Substitutions in a minibinder against a mycobacterial aminoglycoside phosphotransferase

The target is an aminoglycoside phosphotransferase from Mycobacterium, or possibly one domain of it.

Target sequence: MGVLERADDLAVRVFWFLGDHWLGHRSPTDEEVGELRAAAFQFSEEEAHGYDPLVARACDMATAVLELLSPLRTPDSVAKLKDASDAYQQARLR

Starting binder sequence: SLEEELLAAVEADDEPAYREKLDELMREAFGSEDPKVKEALQKAKKRFDDAFESAESPEDAKEKVKKVIVLFIEDLQ

Predicted structure:
């Protein structure tokens, strides 16, 4: 509902995605990928105008998701997503 | 309570259930202003990272994740 509630939801989705994908867990389903992409896309479109540093970290995380799930993915994309998620959580829990 | 439901799902080894309930609990914890809750979530995050990084297999990761969930519930109390 609110922007931070949506950002927290995205962080939780990223948490499982990273745990399942790169840390020796199962591959995500097409449904899980689609839901992650949709959450990131909607968030990125809605938050372009924010000055809140915490929202900025959430936007960074959303951008990293969209890069990872796109043809522009690089070998570094998963690490970038992890770093962006860590930065968001660090800022969120300050 | 959500914590009781989560623990029951972990003990039942019901992964869809405990993932859903943990998601809900983590979202509630993110929104909390209570320093004790913030600290519990910070500890849980580090423990989850360690669990995934040290896991030797999906089964090993699952067992380690379940242990971290129990510790998270304990830290919240």
């Amino acid at each position: 509902m609110g922007v931070l509630e949506r950002a927290d939801d995205l962080a939780v989705r990223v948490f499982w995605f990273l745990g399942d994908h790169w840390l020796g867990h199962r591959s995500p389903t097409d449904e899980e990928v689609g839901e992650l992409r949709a959450a990131a896309f909607q968030f990125s479109e809605e938050e372009a105008h924010g000055y809140d540093p915490l929202v900025a970290r959430a936007c960074d995380m959303a951008t990293a998701v969209l890069e990872l799930l796109s043809p522009l993915r690089t070998p570094d994309s998963v690490a970038k997503l992890k770093d962006a998620s860590d930065a968001y959580q660090q800022a969120r829990l300050r | 309570s959500l914590e009781e439901e989560l623990l029951a799902a972990v003990e039942a080894d019901d992964e869809p259930a405990y993932r859903e309930k943990l998601d809900e609990l983590m979202r509630e914890a993110f929104g909390s202003e209570d320093p004790k809750v913030k600290e519990a979530l910070q500890k849980a995050k580090k423990r989850f990272d360690d669990a995934f990084e040290s896991a030797e297999s999906p089964e090993d990761a699952k067992e380690k994740v379940k242990k971290v969930i129990v510790l998270f519930i304990e830290d919240l109390q």

All structures and binding effects here come from a prediction model, so they are presumably reasonable estimates but are not measurements.

Step 1 makes F30L in binder helix 2 and A61Q in helix 4, and computed binding goes up. L30 keeps the phenylalanine's packing on target D8, R92 and L93 but gives up Q89. Where alanine had no steady contact, Q61 hydrogen-bonds to target D20 and the H25 backbone and rests against G24. Either substitution could account for the gain, and both enter the parent, the design on which later steps build.

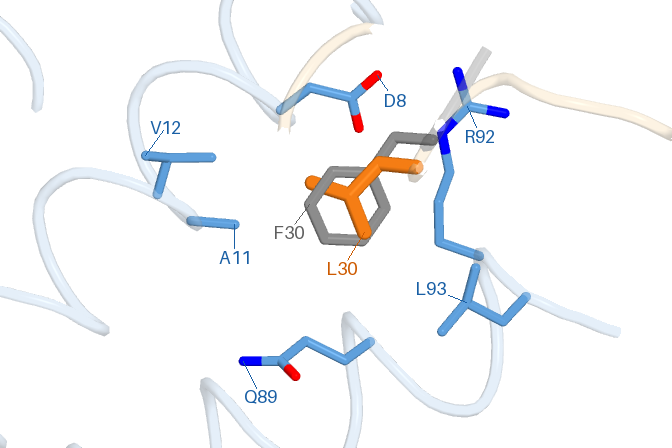
F30L near target D8, Q89, R92 and L93, with the old side chain gray, the new one orange and target residues blue. Throughout, dashed lines are the polar contacts of just the one model drawn; the text follows the consensus of the predictions, so the two can differ.

Step 2 combines E15H, F52Y, E53V and E56R, and ranks far worse than the parent. In helix 3, Y52 gains a hydrogen bond to target D20 but loses the phenylalanine's packing on target F15 and L23. Binder Q61 loses its own bond to that aspartate, suggesting competition. V53 also leaves target L23, while H15 and R56 make no steady contact.

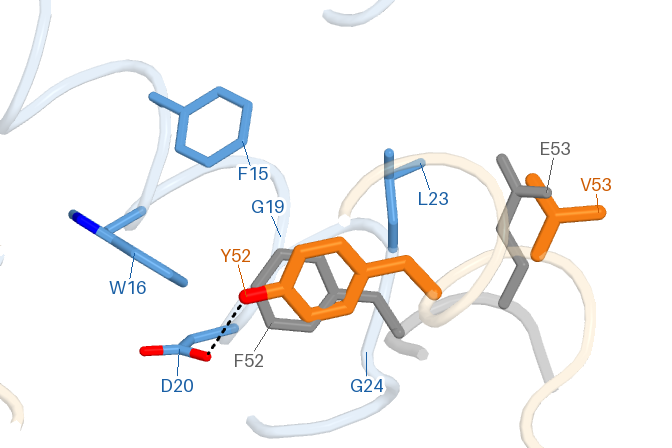
F52Y and E53V near target F15, W16, D20 and L23.

Step 3, M26V in helix 2, is expected to reduce affinity. Methionine lies across target V12, F15 and W16, whereas valine only grazes V12. The short, branched side chain probably cannot reach far enough to cover this hydrophobic patch.

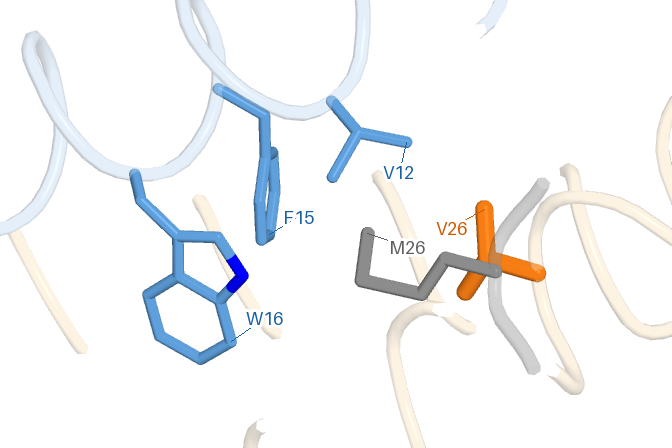
M26V near target V12, F15 and W16.

Step 4 introduces L22M, L30F, E53K and A55V, and is far inferior by the score. M22 still contacts target W16, F30 adds target V12 and Q89, and the loop residue V55 adds packing on target H25. K53 loses the glutamate's contact with target L23, and binder K38 and K45 leave target L93 and F15, respectively. The cost cannot be assigned to one substitution.

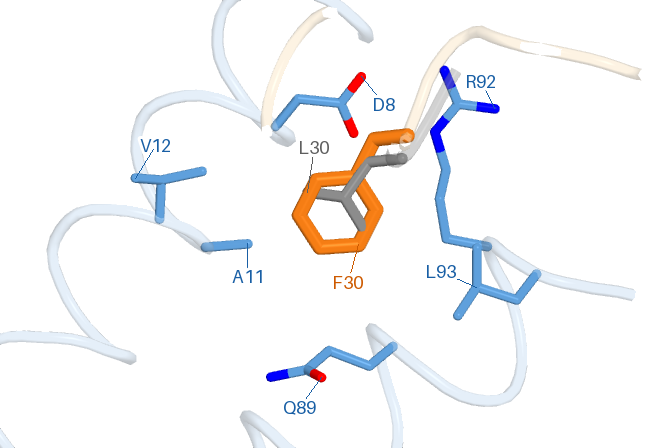
L30F near target D8, V12, Q89, R92 and L93.

In step 5, K38F and V65M send computed binding sharply down. F38 in helix 3 still touches target L93 but cannot supply the lysine's hydrogen bond to the target R94 backbone. M65 in helix 4 stays on target W16, while binder M26 and F48 lose that ring. Either the missing bond or crowding around the tryptophan could be responsible.

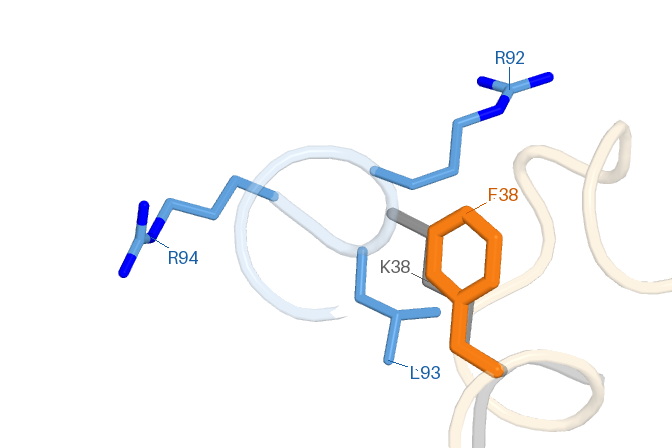
K38F near target R92, L93 and R94.

Step 6, A29I in helix 2, ranks far worse. Alanine only brushes target L93, and isoleucine has no steady contact, yet binder M26 loses target F15 and W16, and binder R27 loses its packing on target D9. The added bulk may disturb how the helix sits.

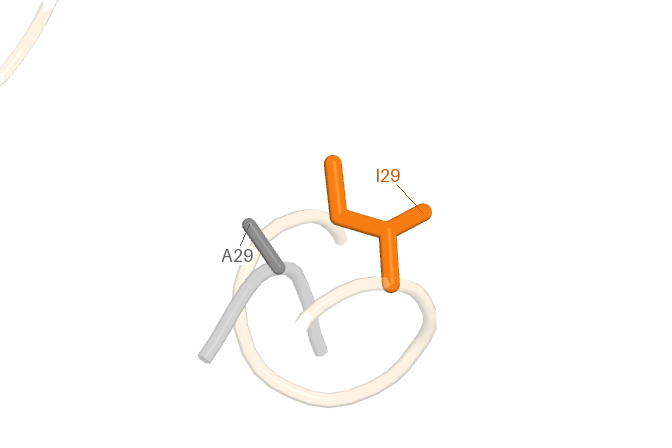
A29I, with no target residue close enough to be drawn.

Step 7, F52N, leaves computed binding about the same. The phenylalanine covers target F15, W16, G19 and L23, while asparagine touches only L23. Binder D49 gains a salt bridge to target K82, and binder Q61 a hydrogen bond to the target G19 backbone, which may compensate. The parent keeps F52.

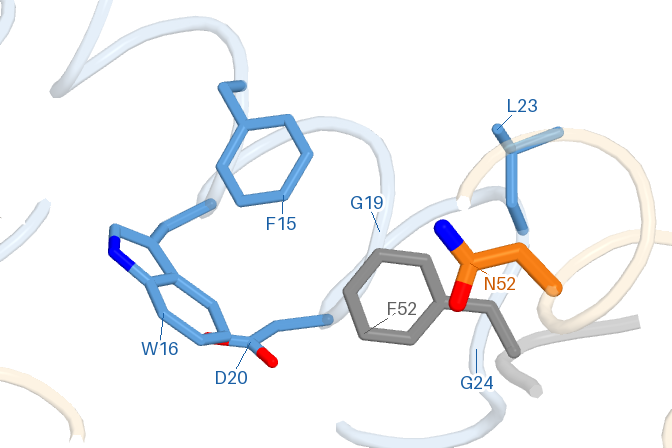
F52N near target F15, W16, G19 and L23.

Step 8, L30Q, is expected to reduce affinity greatly. Glutamine touches target D8 and makes a backbone hydrogen bond with R92, but loses the leucine's packing on R92 and L93. A polar amide seems a poor partner for the target's leucine and the aliphatic stem of its arginine.

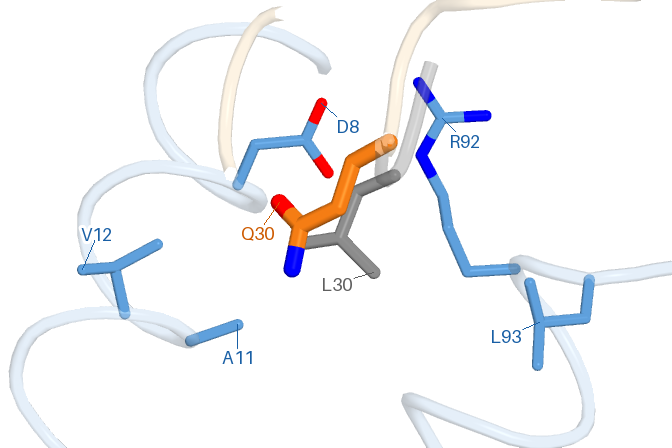
L30Q near target D8, R92 and L93.

Step 9, K45L in helix 3, is superior by the score. Leucine keeps the lysine's packing on target F15 and Q89, without its hydrogen bond to Q89. An uncharged side chain plausibly suits the aromatic ring better. Binder D49 gains a salt bridge to target K82, although binder Q61 loses its hydrogen bonds. L45 is carried forward.

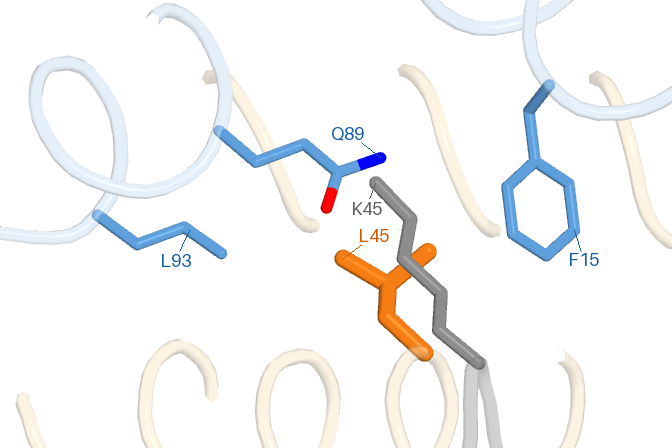
K45L near target F15, Q89 and L93.

Step 10 combines L30V, L45M, F52Y and E53D, and ranks far worse. The model cannot place this binder reliably, so its contacts are unknown. In the parent, L30, L45 and F52 pack against target residues including L93, F15 and W16, and changing these anchors together may be too disruptive.

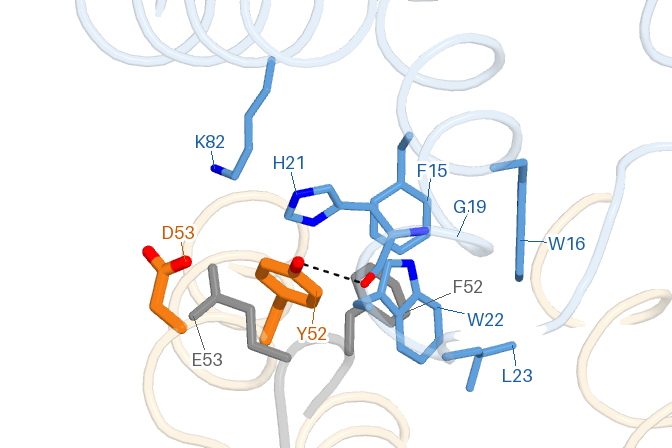
F52Y and E53D near target F15, W16, W22 and L23.

With E53K alone, step 11 is level with the parent by the score. The glutamate in helix 3 skims target W22, whereas lysine lies against target L23. This peripheral contact apparently adds little, and the substitution is not kept here.

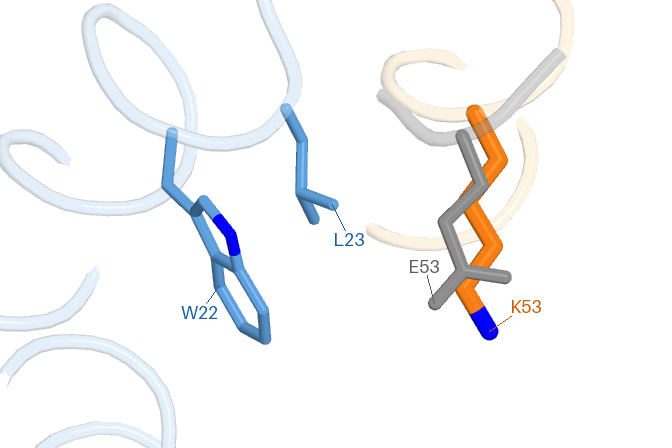
E53K near target W22 and L23.

Step 12 pairs D50T with Q61E, and computed binding is essentially unchanged. Binder position 50 has no steady contact in either form. Replacing a loosely engaged glutamine, E61 hydrogen-bonds to the target H25 backbone and packs on R26, but brings negative charge close to target D20. These effects may cancel, and the parent stands.

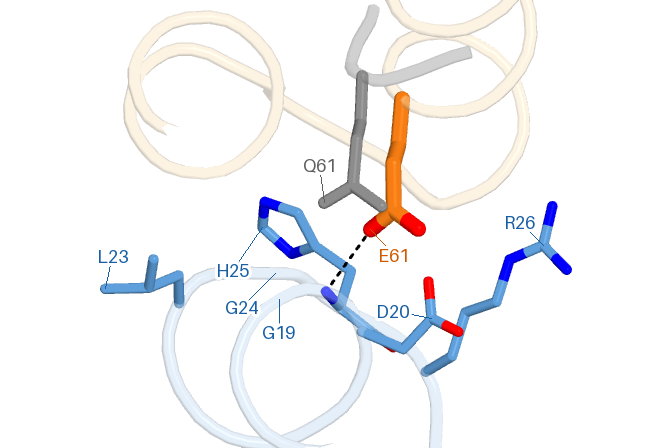
Q61E near target D20, H25 and R26.

Step 13, L30T, is far inferior by the score. Threonine retains target R92 but loses the leucine's contacts with D8 and L93, and binder M26 comes away from target V12 and F15. Together with L30Q, this suggests that the site needs a sizeable nonpolar side chain.

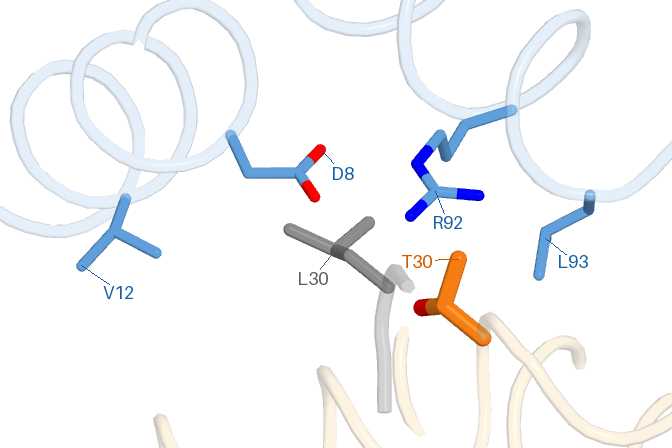
L30T near target D8, V12, R92 and L93.

Step 14 makes L22A, K38R, F52I and A55Y, and is expected to reduce affinity. A22 still touches target W16, but I52 moves from target F15, W16 and G19 to W22 and L23, with Y55 just reaching W22. R38 hydrogen-bonds to the backbone of target R92 instead of R94, close to a like charge. Binder D23 loses its hydrogen bond to target W16, consistent with a shifted pose.

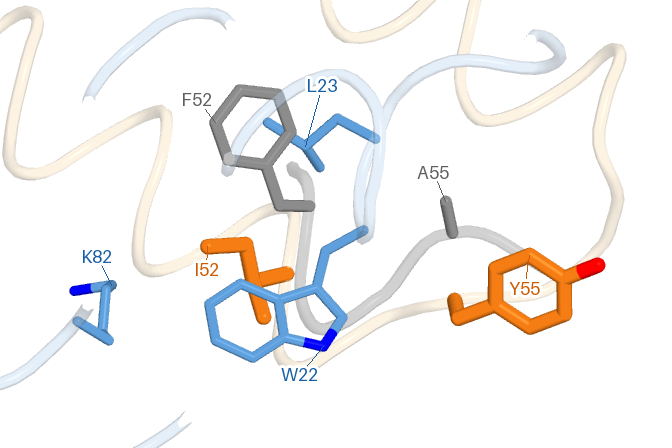
F52I and A55Y near target W22, L23 and K82, with the old binder laid onto the new pose.

Step 15 brings L22N, D49E, E53K and Q77N, and ranks better. The longer E49 in helix 3 keeps the salt bridge to target K82 without the aspartate's close approach to target D86, which may relieve repulsion. K53 contacts target L23, N22 largely withdraws from target W16, and position 77 stays off the interface. Binder Q61 regains its hydrogen bonds, and binder E15 pairs with target R26. E53K alone was neutral and the others are not isolated, so the credit is uncertain. All four enter the parent.

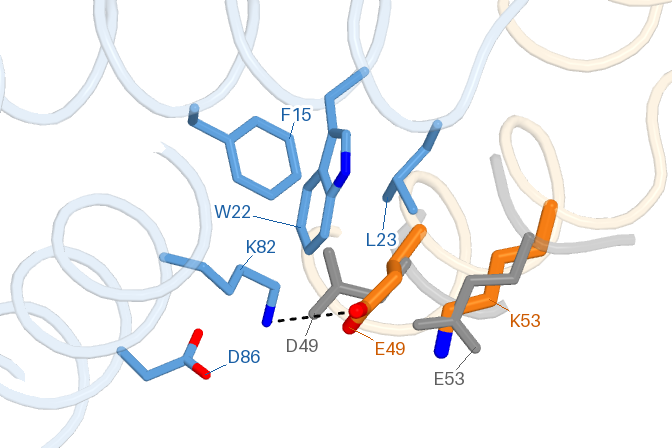
D49E and E53K near target L23, K82 and D86.

Step 16 introduces E20D, L30F, K46E and Q61S, with no real change in computed binding. F30 extends the leucine's contacts to target A11, V12, Y88 and Q89, while S61 loses the glutamine's hydrogen bonds to target D20 and H25. Binder positions 20 and 46 have no steady contact. Broader packing may offset the lost bonds, and the parent is retained.

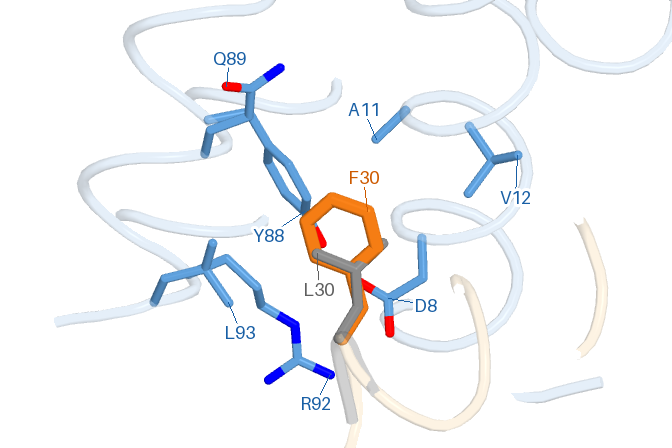
L30F near target A11, V12, Y88, Q89 and L93.

Step 17, R19Y with L30E, is expected to reduce affinity greatly. No dependable pose emerges. In the parent, R19 in helix 2 packs on target W16 and forms a salt bridge with D20, which tyrosine cannot do. E30 would put a carboxylate beside target D8 and L93. Either change could be damaging.

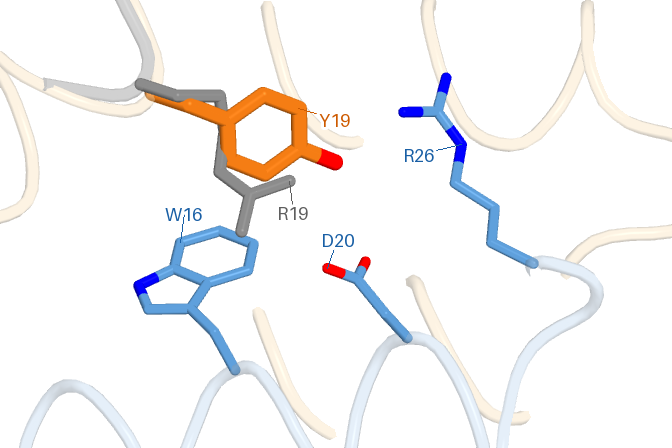
R19Y near target W16, D20 and R26, with the variant laid onto the earlier design's pose.

The best design is that of step 15, carrying L22N, F30L, K45L, D49E, E53K, A61Q and Q77N. It ranks far better than the start, and its interface is predicted with confidence.

Final binder sequence: SLEEELLAAVEADDEPAYREKNDELMREALGSEDPKVKEALQKALKRFEDAFKSAESPEDQKEKVKKVIVLFIEDLN

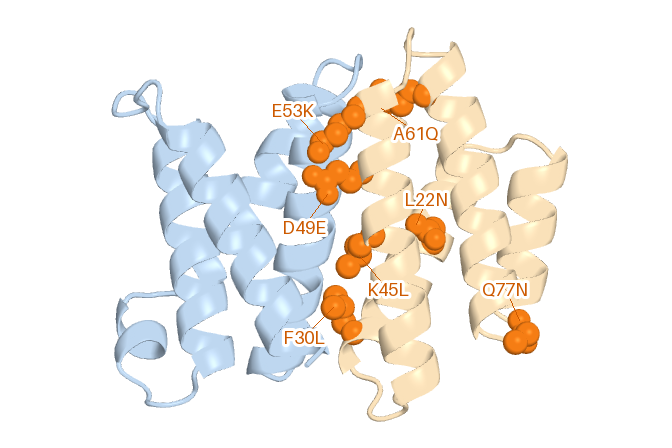
The final complex, with the target pale blue, the binder pale orange and side chains that differ from the start as orange spheres.

The predictions favor hydrophobic coverage of two target patches. On target V12, F15 and W16, they favor a long side chain such as methionine at binder position 26 and leucine over lysine at 45, supported by binder F48, F52 and V65. Position 52 tolerates asparagine, although both variants with tyrosine there rank far worse alongside other substitutions. Around target R92 and L93, binder position 30 suits leucine, with phenylalanine tolerated in some combinations, while binder K38, L41 and Q42 also contact L93.

Around these patches, the favored design pairs binder R19 with target D20, R27 with D9, E49 with K82 and E15 with R26. Binder D23 hydrogen-bonds to target W16, and binder Q61 to target D20 and the H25 backbone, though most of these polar contacts are not tested singly. The predictions argue most clearly against polar side chains at binder position 30, a short one at 26 and added bulk at 29.